Designing a nanobody against a DUF982 domain-containing protein

The surface covered by this nanobody lay on a DUF982 domain-containing protein from Phyllobacteriaceae. It comprised a charged loop, an adjoining helix with exposed hydrophobic side chains, and a second helix bearing several acidic residues. All structures and changes in binding described here were computed, and none was measured.

Target sequence: MAGEAAVQFSVSVWVRDGEIGVSPISTVEEALAFIKEWPVDKRGPLYFVASNSLESAVSKSIAADEARARFMDFCDEAGVLAEGRIAL

Starting nanobody: QVQLVESGGGLVQAGGSLRLSCAASGRTFSINSMGWFRQAPGKEREFVAAITRRRGTTYYADSVKGRFTISRDNAKNTVYLQMNSLKPEDTAVYYCAAEAVPRLQDGPPNPHTYWGQGTQVTVSS

Predicted structure:
Amino acid sequence: MAGEAAVQFSVSVWVRDGEIGVSPISTVEEALAFIKEWPVDKRGPLYFVASNSLESAVSKSIAADEARARFMDFCDEAGVLAEGRIAL
Amino acid sequence: QVQLVESGGGLVQAGGSLRLSCAASGRTFSINSMGWFRQAPGKEREFVAAITRRRGTTYYADSVKGRFTISRDNAKNTVYLQMNSLKPEDTAVYYCAAEAVPRLQDGPPNPHTYWGQGTQVTVSS
Repeated sequence: MAGEAAVQFSVSVWVRDGEIGVSPISTVEEALAFIKEWPVDKRGPLYFVASNSLESAVSKSIAADEARARFMDFCDEAGVLAEGRIAL
Repeated sequence: QVQLVESGGGLVQAGGSLRLSCAASGRTFSINSMGWFRQAPGKEREFVAAITRRRGTTYYADSVKGRFTISRDNAKNTVYLQMNSLKPEDTAVYYCAAEAVPRLQDGPPNPHTYWGQGTQVTVSS
């Protein structure tokens, strides 16, 4: 259900869920929930880029798909991006 | 183990410029993203800028867009922050951060974040 807190991406981001599973991340709120679990000692520069962008998208300061692009960069560098990994 | 060493901080008048450098060293790691953060007295550390390794994509905090430029030299594992049009509000300790991935390991990549000791930037009015 789309509410004030659930802002849709135009295209989901697929992330690894365990060793063999993948899960779609389809909203800004889902992406925030995903990164909330990231260990503090592994939060690098792109974690903060993604986190700040997602929070801005919740407050509607930027578009959801702008935050999506930054979230994808974070996932790619963290090694958890499933979709778009053609060589997998 | 990765070590980050910042340099280039100092005292500068408002409207002036400084260039910060941060060199990363380590033979057992690949350096992925690099970035700059800052912490003013009595405030939380905040993100300033980041740059990715492969595509060189840059990201900036809104407060510094148009004034600061991040760049990197991958051959030297060094990141730079060119700071122009400096304001008293930019006064802070500036920290370098880098995401480093160990050389080939069993299983998925396991990146870690390393931090420098910081360099003071003071902008006088």

Residues are numbered sequentially along each chain, without an antibody numbering scheme. Each trial was built on, and compared with, the best design at that point, called the parent sequence. All edits were in the binder.

1. When Y59→S and T113→K were modeled together, the complex was greatly destabilized. In the parent sequence, Y59 of CDR2 lay against the target's L46, V49 and R70 and hydrogen-bonded to D73. T113 of CDR3 rested against the target's R43 and G44, with a hydrogen bond to the G44 backbone. The variant could not be placed reliably, and the two edits' effects could not be separated.

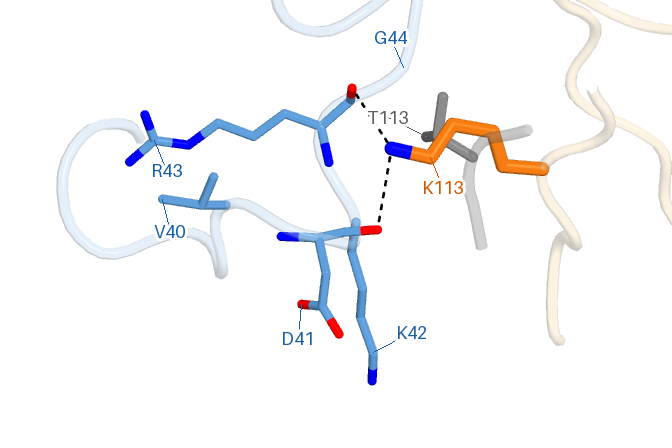
T113→K near target residues V40 to G44, with the old side chain gray, the new one orange and the target blue. Only one of the repeated predictions is pictured each time, with dashes for its possible hydrogen bonds; the text counts only contacts that most of the models share.

2. Y59→P, tried alone, brought a large loss in predicted affinity. No dependable binding geometry emerged. Proline has neither the reach nor the broad face of tyrosine, so it probably left the target's L46 and V49 uncovered, and it may also have strained the binder's backbone.

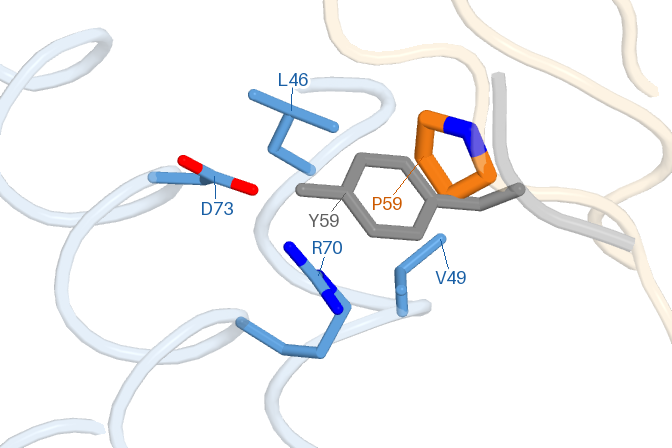
Y59→P beside the target's L46, V49, R70 and D73.

3. The edit G35→Q lowered predicted affinity. In CDR1, glycine had only grazed the target's P45, whereas glutamine pressed against it and hydrogen-bonded to E77. However, the binder shifted. It made some new contacts, but its S33 lost both L46 and a backbone hydrogen bond to E77, and its F37 left P45. The added side chain apparently took up room needed for the original fit.

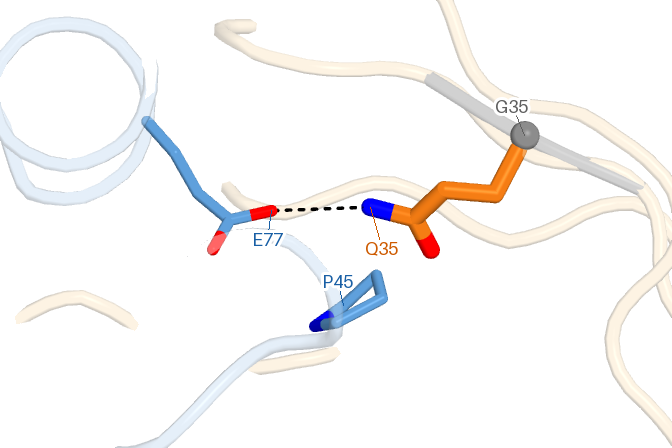
G35→Q with the target's P45 and E77, the old binder superimposed on the new pose.

4. For Y59→T, the prediction was much worse binding. The model found no trustworthy placement. Threonine retained a hydroxyl, but on a side chain presumably too short to reach the target's D73 or span L46, V49 and R70.

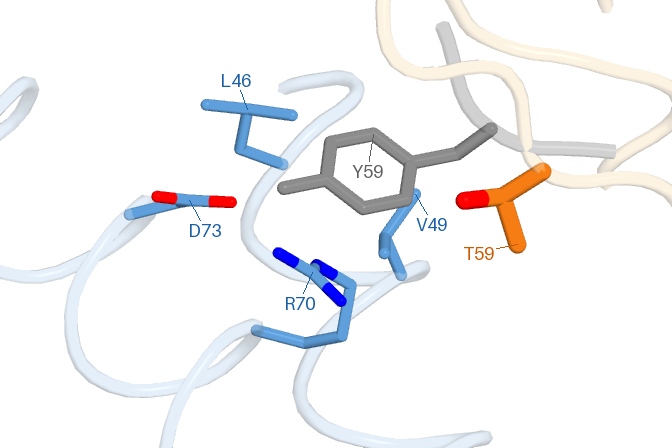
Y59→T among target residues L46, V49, R70 and D73.

5. In this binder, T113→Q was predicted to hinder binding. Glutamine still lay along the target's R43 and G44, but the hydrogen bond to the G44 backbone disappeared. Threonine holds its hydroxyl close to its own main chain, which likely suited so near a partner better than a long, flexible amide did.

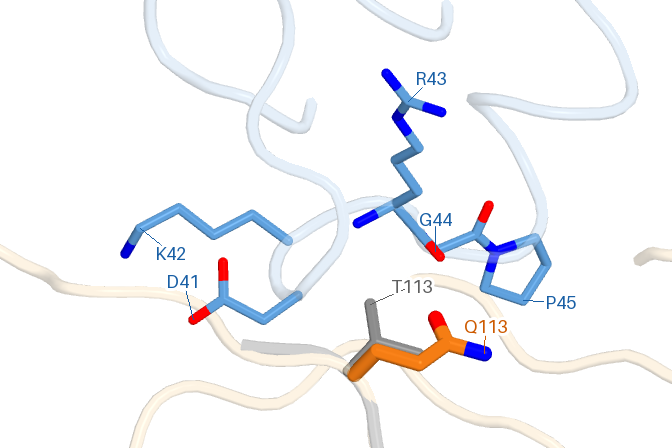
T113→Q alongside the target's D41 to P45.

6. With A50→T and T113→D, the binder was expected to engage the target far less readily. A50 of CDR2 had sat at the margin of contact with the target's P45, L46 and V49. Crowding there, or disruption of the hydrogen bond from position 113 to G44, was plausible, but the complex was too uncertain to tell.

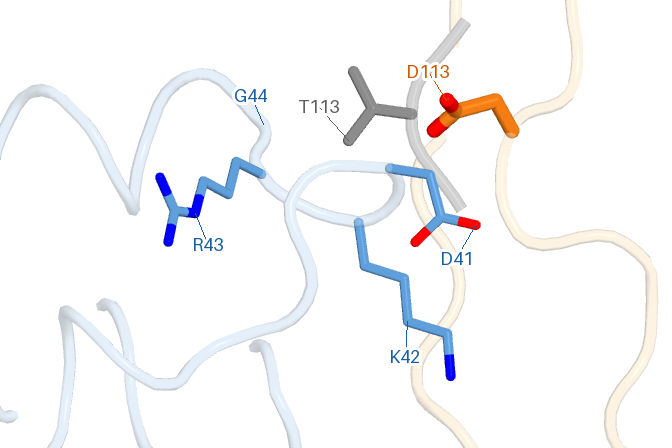
T113→D next to target residues D41 to G44.

7. Modeling F29→S with N110→E destabilized the complex. Position 29 in CDR1 had no lasting target contact in either form. In CDR3, the hydrogen bond from N110 to the target's K42 became a salt bridge, and the binder's E99 came against E77. Those neighboring acids may have repelled each other, or F29 may have supported its own loop, but the contacts did not settle the cause.

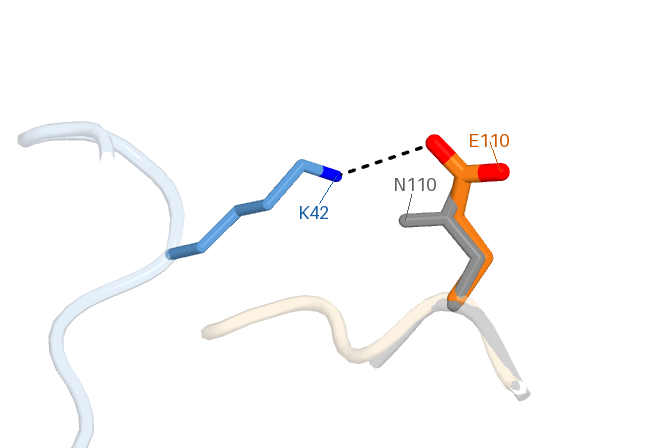
N110→E and the target's K42.

8. Variant E99→Q showed a gain in predicted affinity and became the parent sequence. This CDR3 glutamate had only skirted the target's K42, P45 and E77. Glutamine hydrogen-bonded to the K42 backbone and settled against E77, while the binder's T113 added hydrogen bonds to the main chain of D41 and R43. The neutral amide probably relieved repulsion from E77, and it supplied a hydrogen-bond donor that a carboxylate lacks.

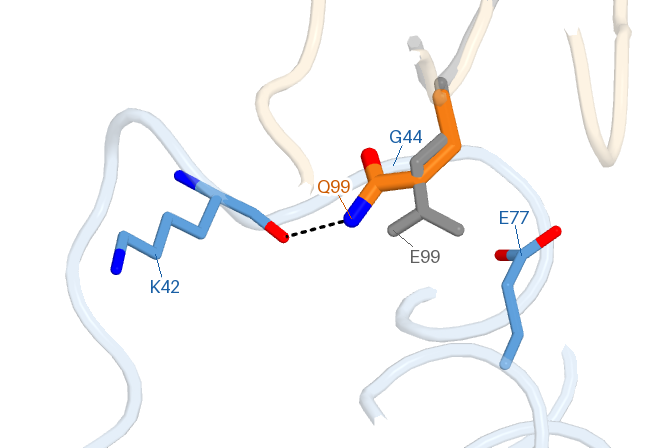
E99→Q with the target's K42, G44 and E77.

9. Together, T52→V and T113→S lowered computed affinity. In CDR2, valine touched the target's L46 just as threonine had. Serine at 113 kept the hydrogen bond to the R43 backbone but gave up the other contacts with D41, R43 and G44, and the binder's S33 lost its backbone hydrogen bond to E77. This suggested a role for the methyl group of T113, although neither edit was isolated.

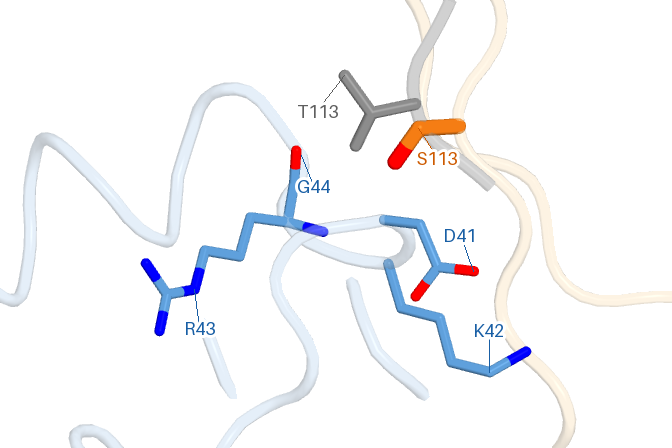
T113→S beside target residues D41 to G44.

10. For Y59→I with P111→E, the predicted result was far weaker binding. No credible pose was obtained. Isoleucine was hydrophobic but lacked the ring that had covered the target's L46, V49 and R70. P111 of CDR3 had been just within reach of K42 and E77, so glutamate may have introduced a charge conflict with the latter. Either edit could have contributed.

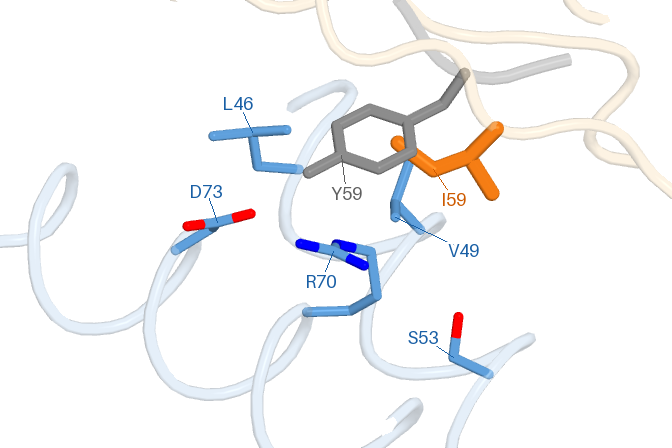
Y59→I near the target's L46, V49, S53, R70 and D73.

11. Y59→W was roughly binding-neutral in the model, and the parent sequence kept its tyrosine. Tryptophan preserved the contacts with the target's L46, V49 and R70 without the hydrogen bond to D73. Set beside the results for proline and threonine, this implied that a broad aromatic face mattered more than the hydroxyl.

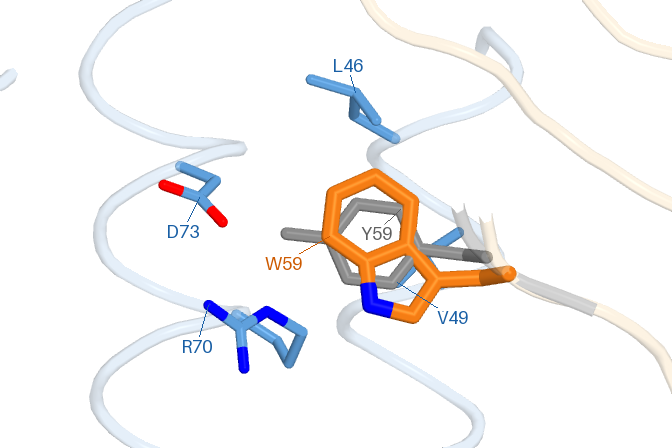
Y59→W with target residues L46, V49, R70 and D73.

12. With A50→L, the binder was predicted to bind much less readily. Alanine had only brushed the target's P45 and V49. Leucine met P45 and L46, but the binder moved, bringing its R54 to the target's D76 and L81. As in trial 3, S33 lost L46 and its backbone hydrogen bond to E77, and F37 lost P45. The larger side chain seemed to act as a wedge.

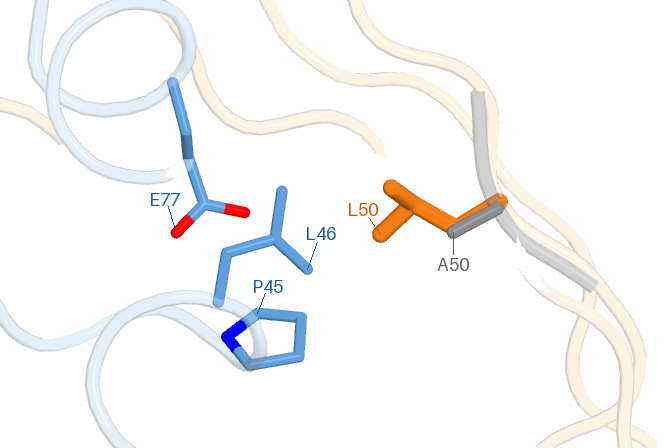
A50→L near the target's P45, L46 and E77, with the old binder overlaid on the new pose.

13. When H112→Y and T113→E were modeled, the complex was strongly destabilized. CDR3 position 112 traded the target's D41 for P45, and position 113 lost its hold on the target loop altogether. In the altered pose, the binder's R55 formed a salt bridge with D73 but approached the like-charged R70, while N32 and S33 lost contacts with E77. Losing the loop anchor was a plausible cause, though the edits were not separated.

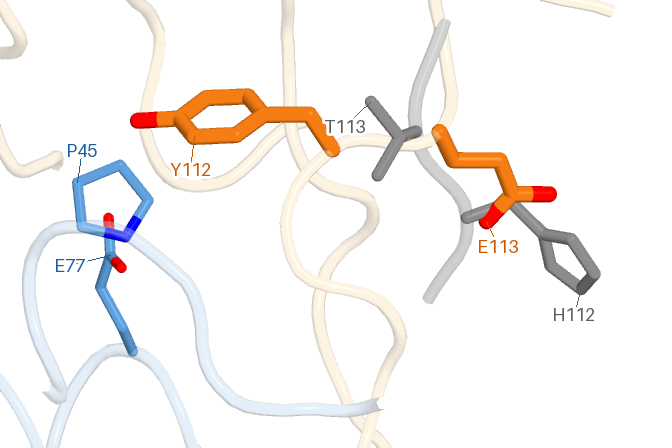
T113→E and H112→Y with the target's P45 and E77, the old binder aligned to the new pose.

14. Variant N110→F gave a large drop in predicted affinity. Asparagine had hydrogen-bonded to the target's K42, which the ring could not do and scarcely reached. A compact polar group apparently suited this lysine better, although the lost bond alone did not clearly account for so large an effect.

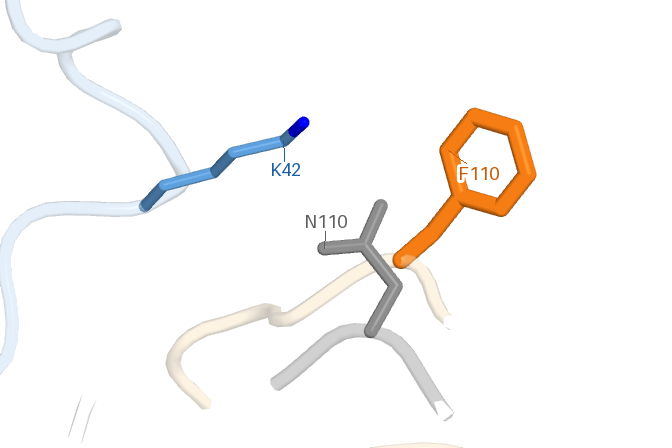
N110→F beside the target's K42.

15. On its own, T113→D reduced predicted affinity. Aspartate kept the hydrogen bonds to the backbone of the target's D41, R43 and G44 and lay against D41, K42 and R43, while the binder's S33 and Q99 gained contacts. The contacts therefore did not explain the loss. One possibility was the cost of stripping water from a carboxylate close to the acidic D41.

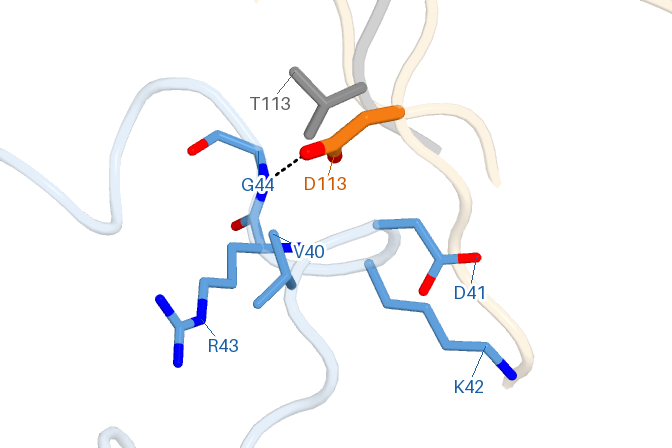
T113→D along target residues V40 to G44.

16. For S33→Y with T113→Q, much poorer binding was expected. The variant had no reliable pose. S33 of CDR1 had touched the target's L46 and hydrogen-bonded to E77 through both side chain and backbone, in a space perhaps too tight for tyrosine. T113→Q had already been unfavorable in an earlier parent sequence, so the tyrosine's share remained unknown.

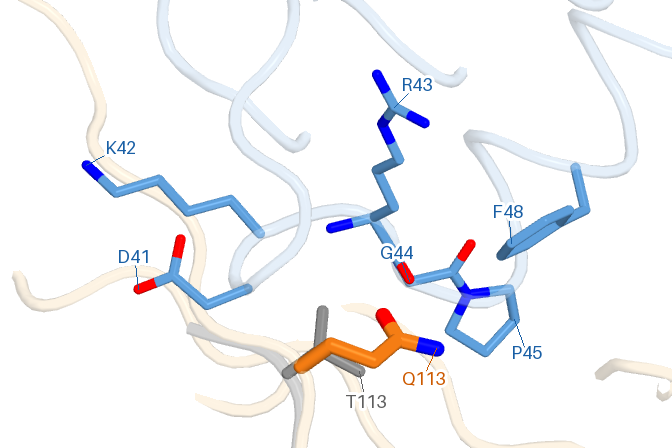
T113→Q near the target's D41 to P45 and F48, with the variant superimposed on the earlier design's pose.

17. N110→K hindered binding in the prediction. The hydrogen bond to the target's K42 vanished, and the new lysine found no stable partner, although the binder's S33 gained contact with P45. Repulsion between the two lysines was a reasonable explanation.

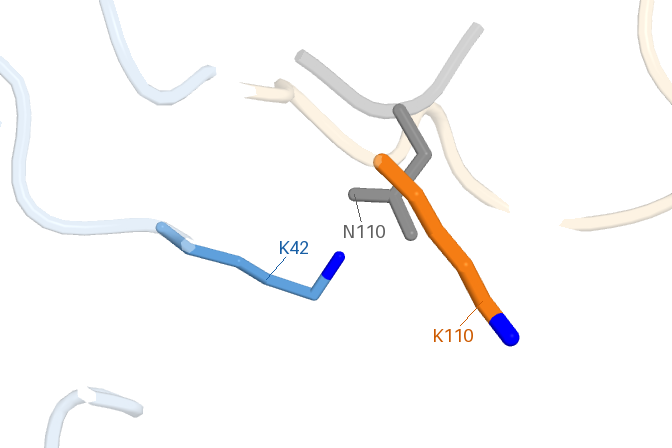
N110→K and target residue K42.

18. With N32→K and P111→L, the binder was predicted to bind more readily, and both edits were kept. In CDR1, lysine lay against the target's E77 as asparagine had, adding a complementary charge, though no salt bridge was seen. Leucine made firm contact with E77, where proline had made only a glancing one. Either charge matching or closer packing could have produced the gain.

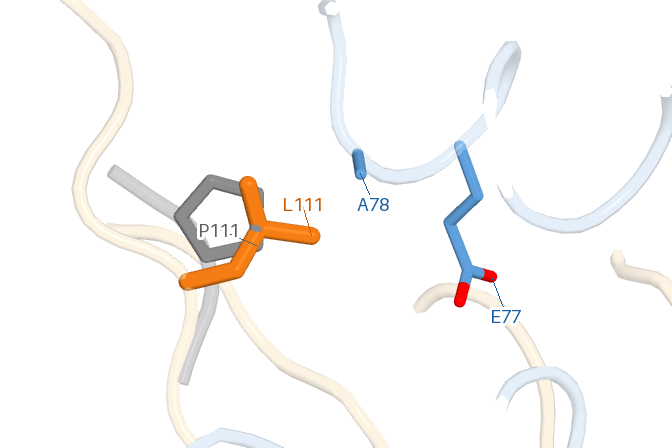
P111→L beside the target's E77 and A78.

The best design carried N32→K, E99→Q and P111→L. Its interface was modeled with confidence, and its predicted binding was far better than that of the starting nanobody.

Final sequence: QVQLVESGGGLVQAGGSLRLSCAASGRTFSIKSMGWFRQAPGKEREFVAAITRRRGTTYYADSVKGRFTISRDNAKNTVYLQMNSLKPEDTAVYYCAAQAVPRLQDGPPNLHTYWGQGTQVTVSS

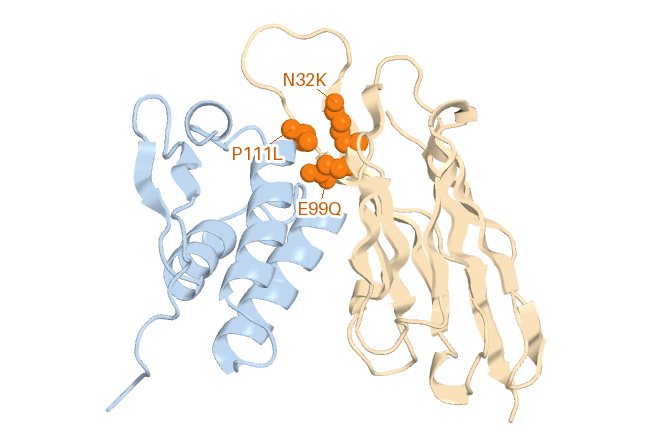
The whole final complex, with the target pale blue, the binder pale orange and the side chains that differ from the start as orange spheres.

On the target's hydrophobic helix, the predictions favored aromatic cover. Binder position 59 needed tyrosine or tryptophan over L46, V49 and R70. The framework residues F37 and F47, never varied, covered P45, F48 and V49. Nearby, G35 and A50 were best left small, since enlarging either one alone displaced the binder.

Along the target's D41 to G44 loop, the predictions favored neutral hydrogen-bonding residues: glutamine at binder position 99, asparagine at 110 and threonine at 113. Around the target's E77, they favored keeping the hydrogen bonds of S33 and adding K32 and L111 as a pair. The changes to avoid were removing the ring at 59, crowding the target's P45, and placing charged side chains at 110 or 113 or an acid at 99.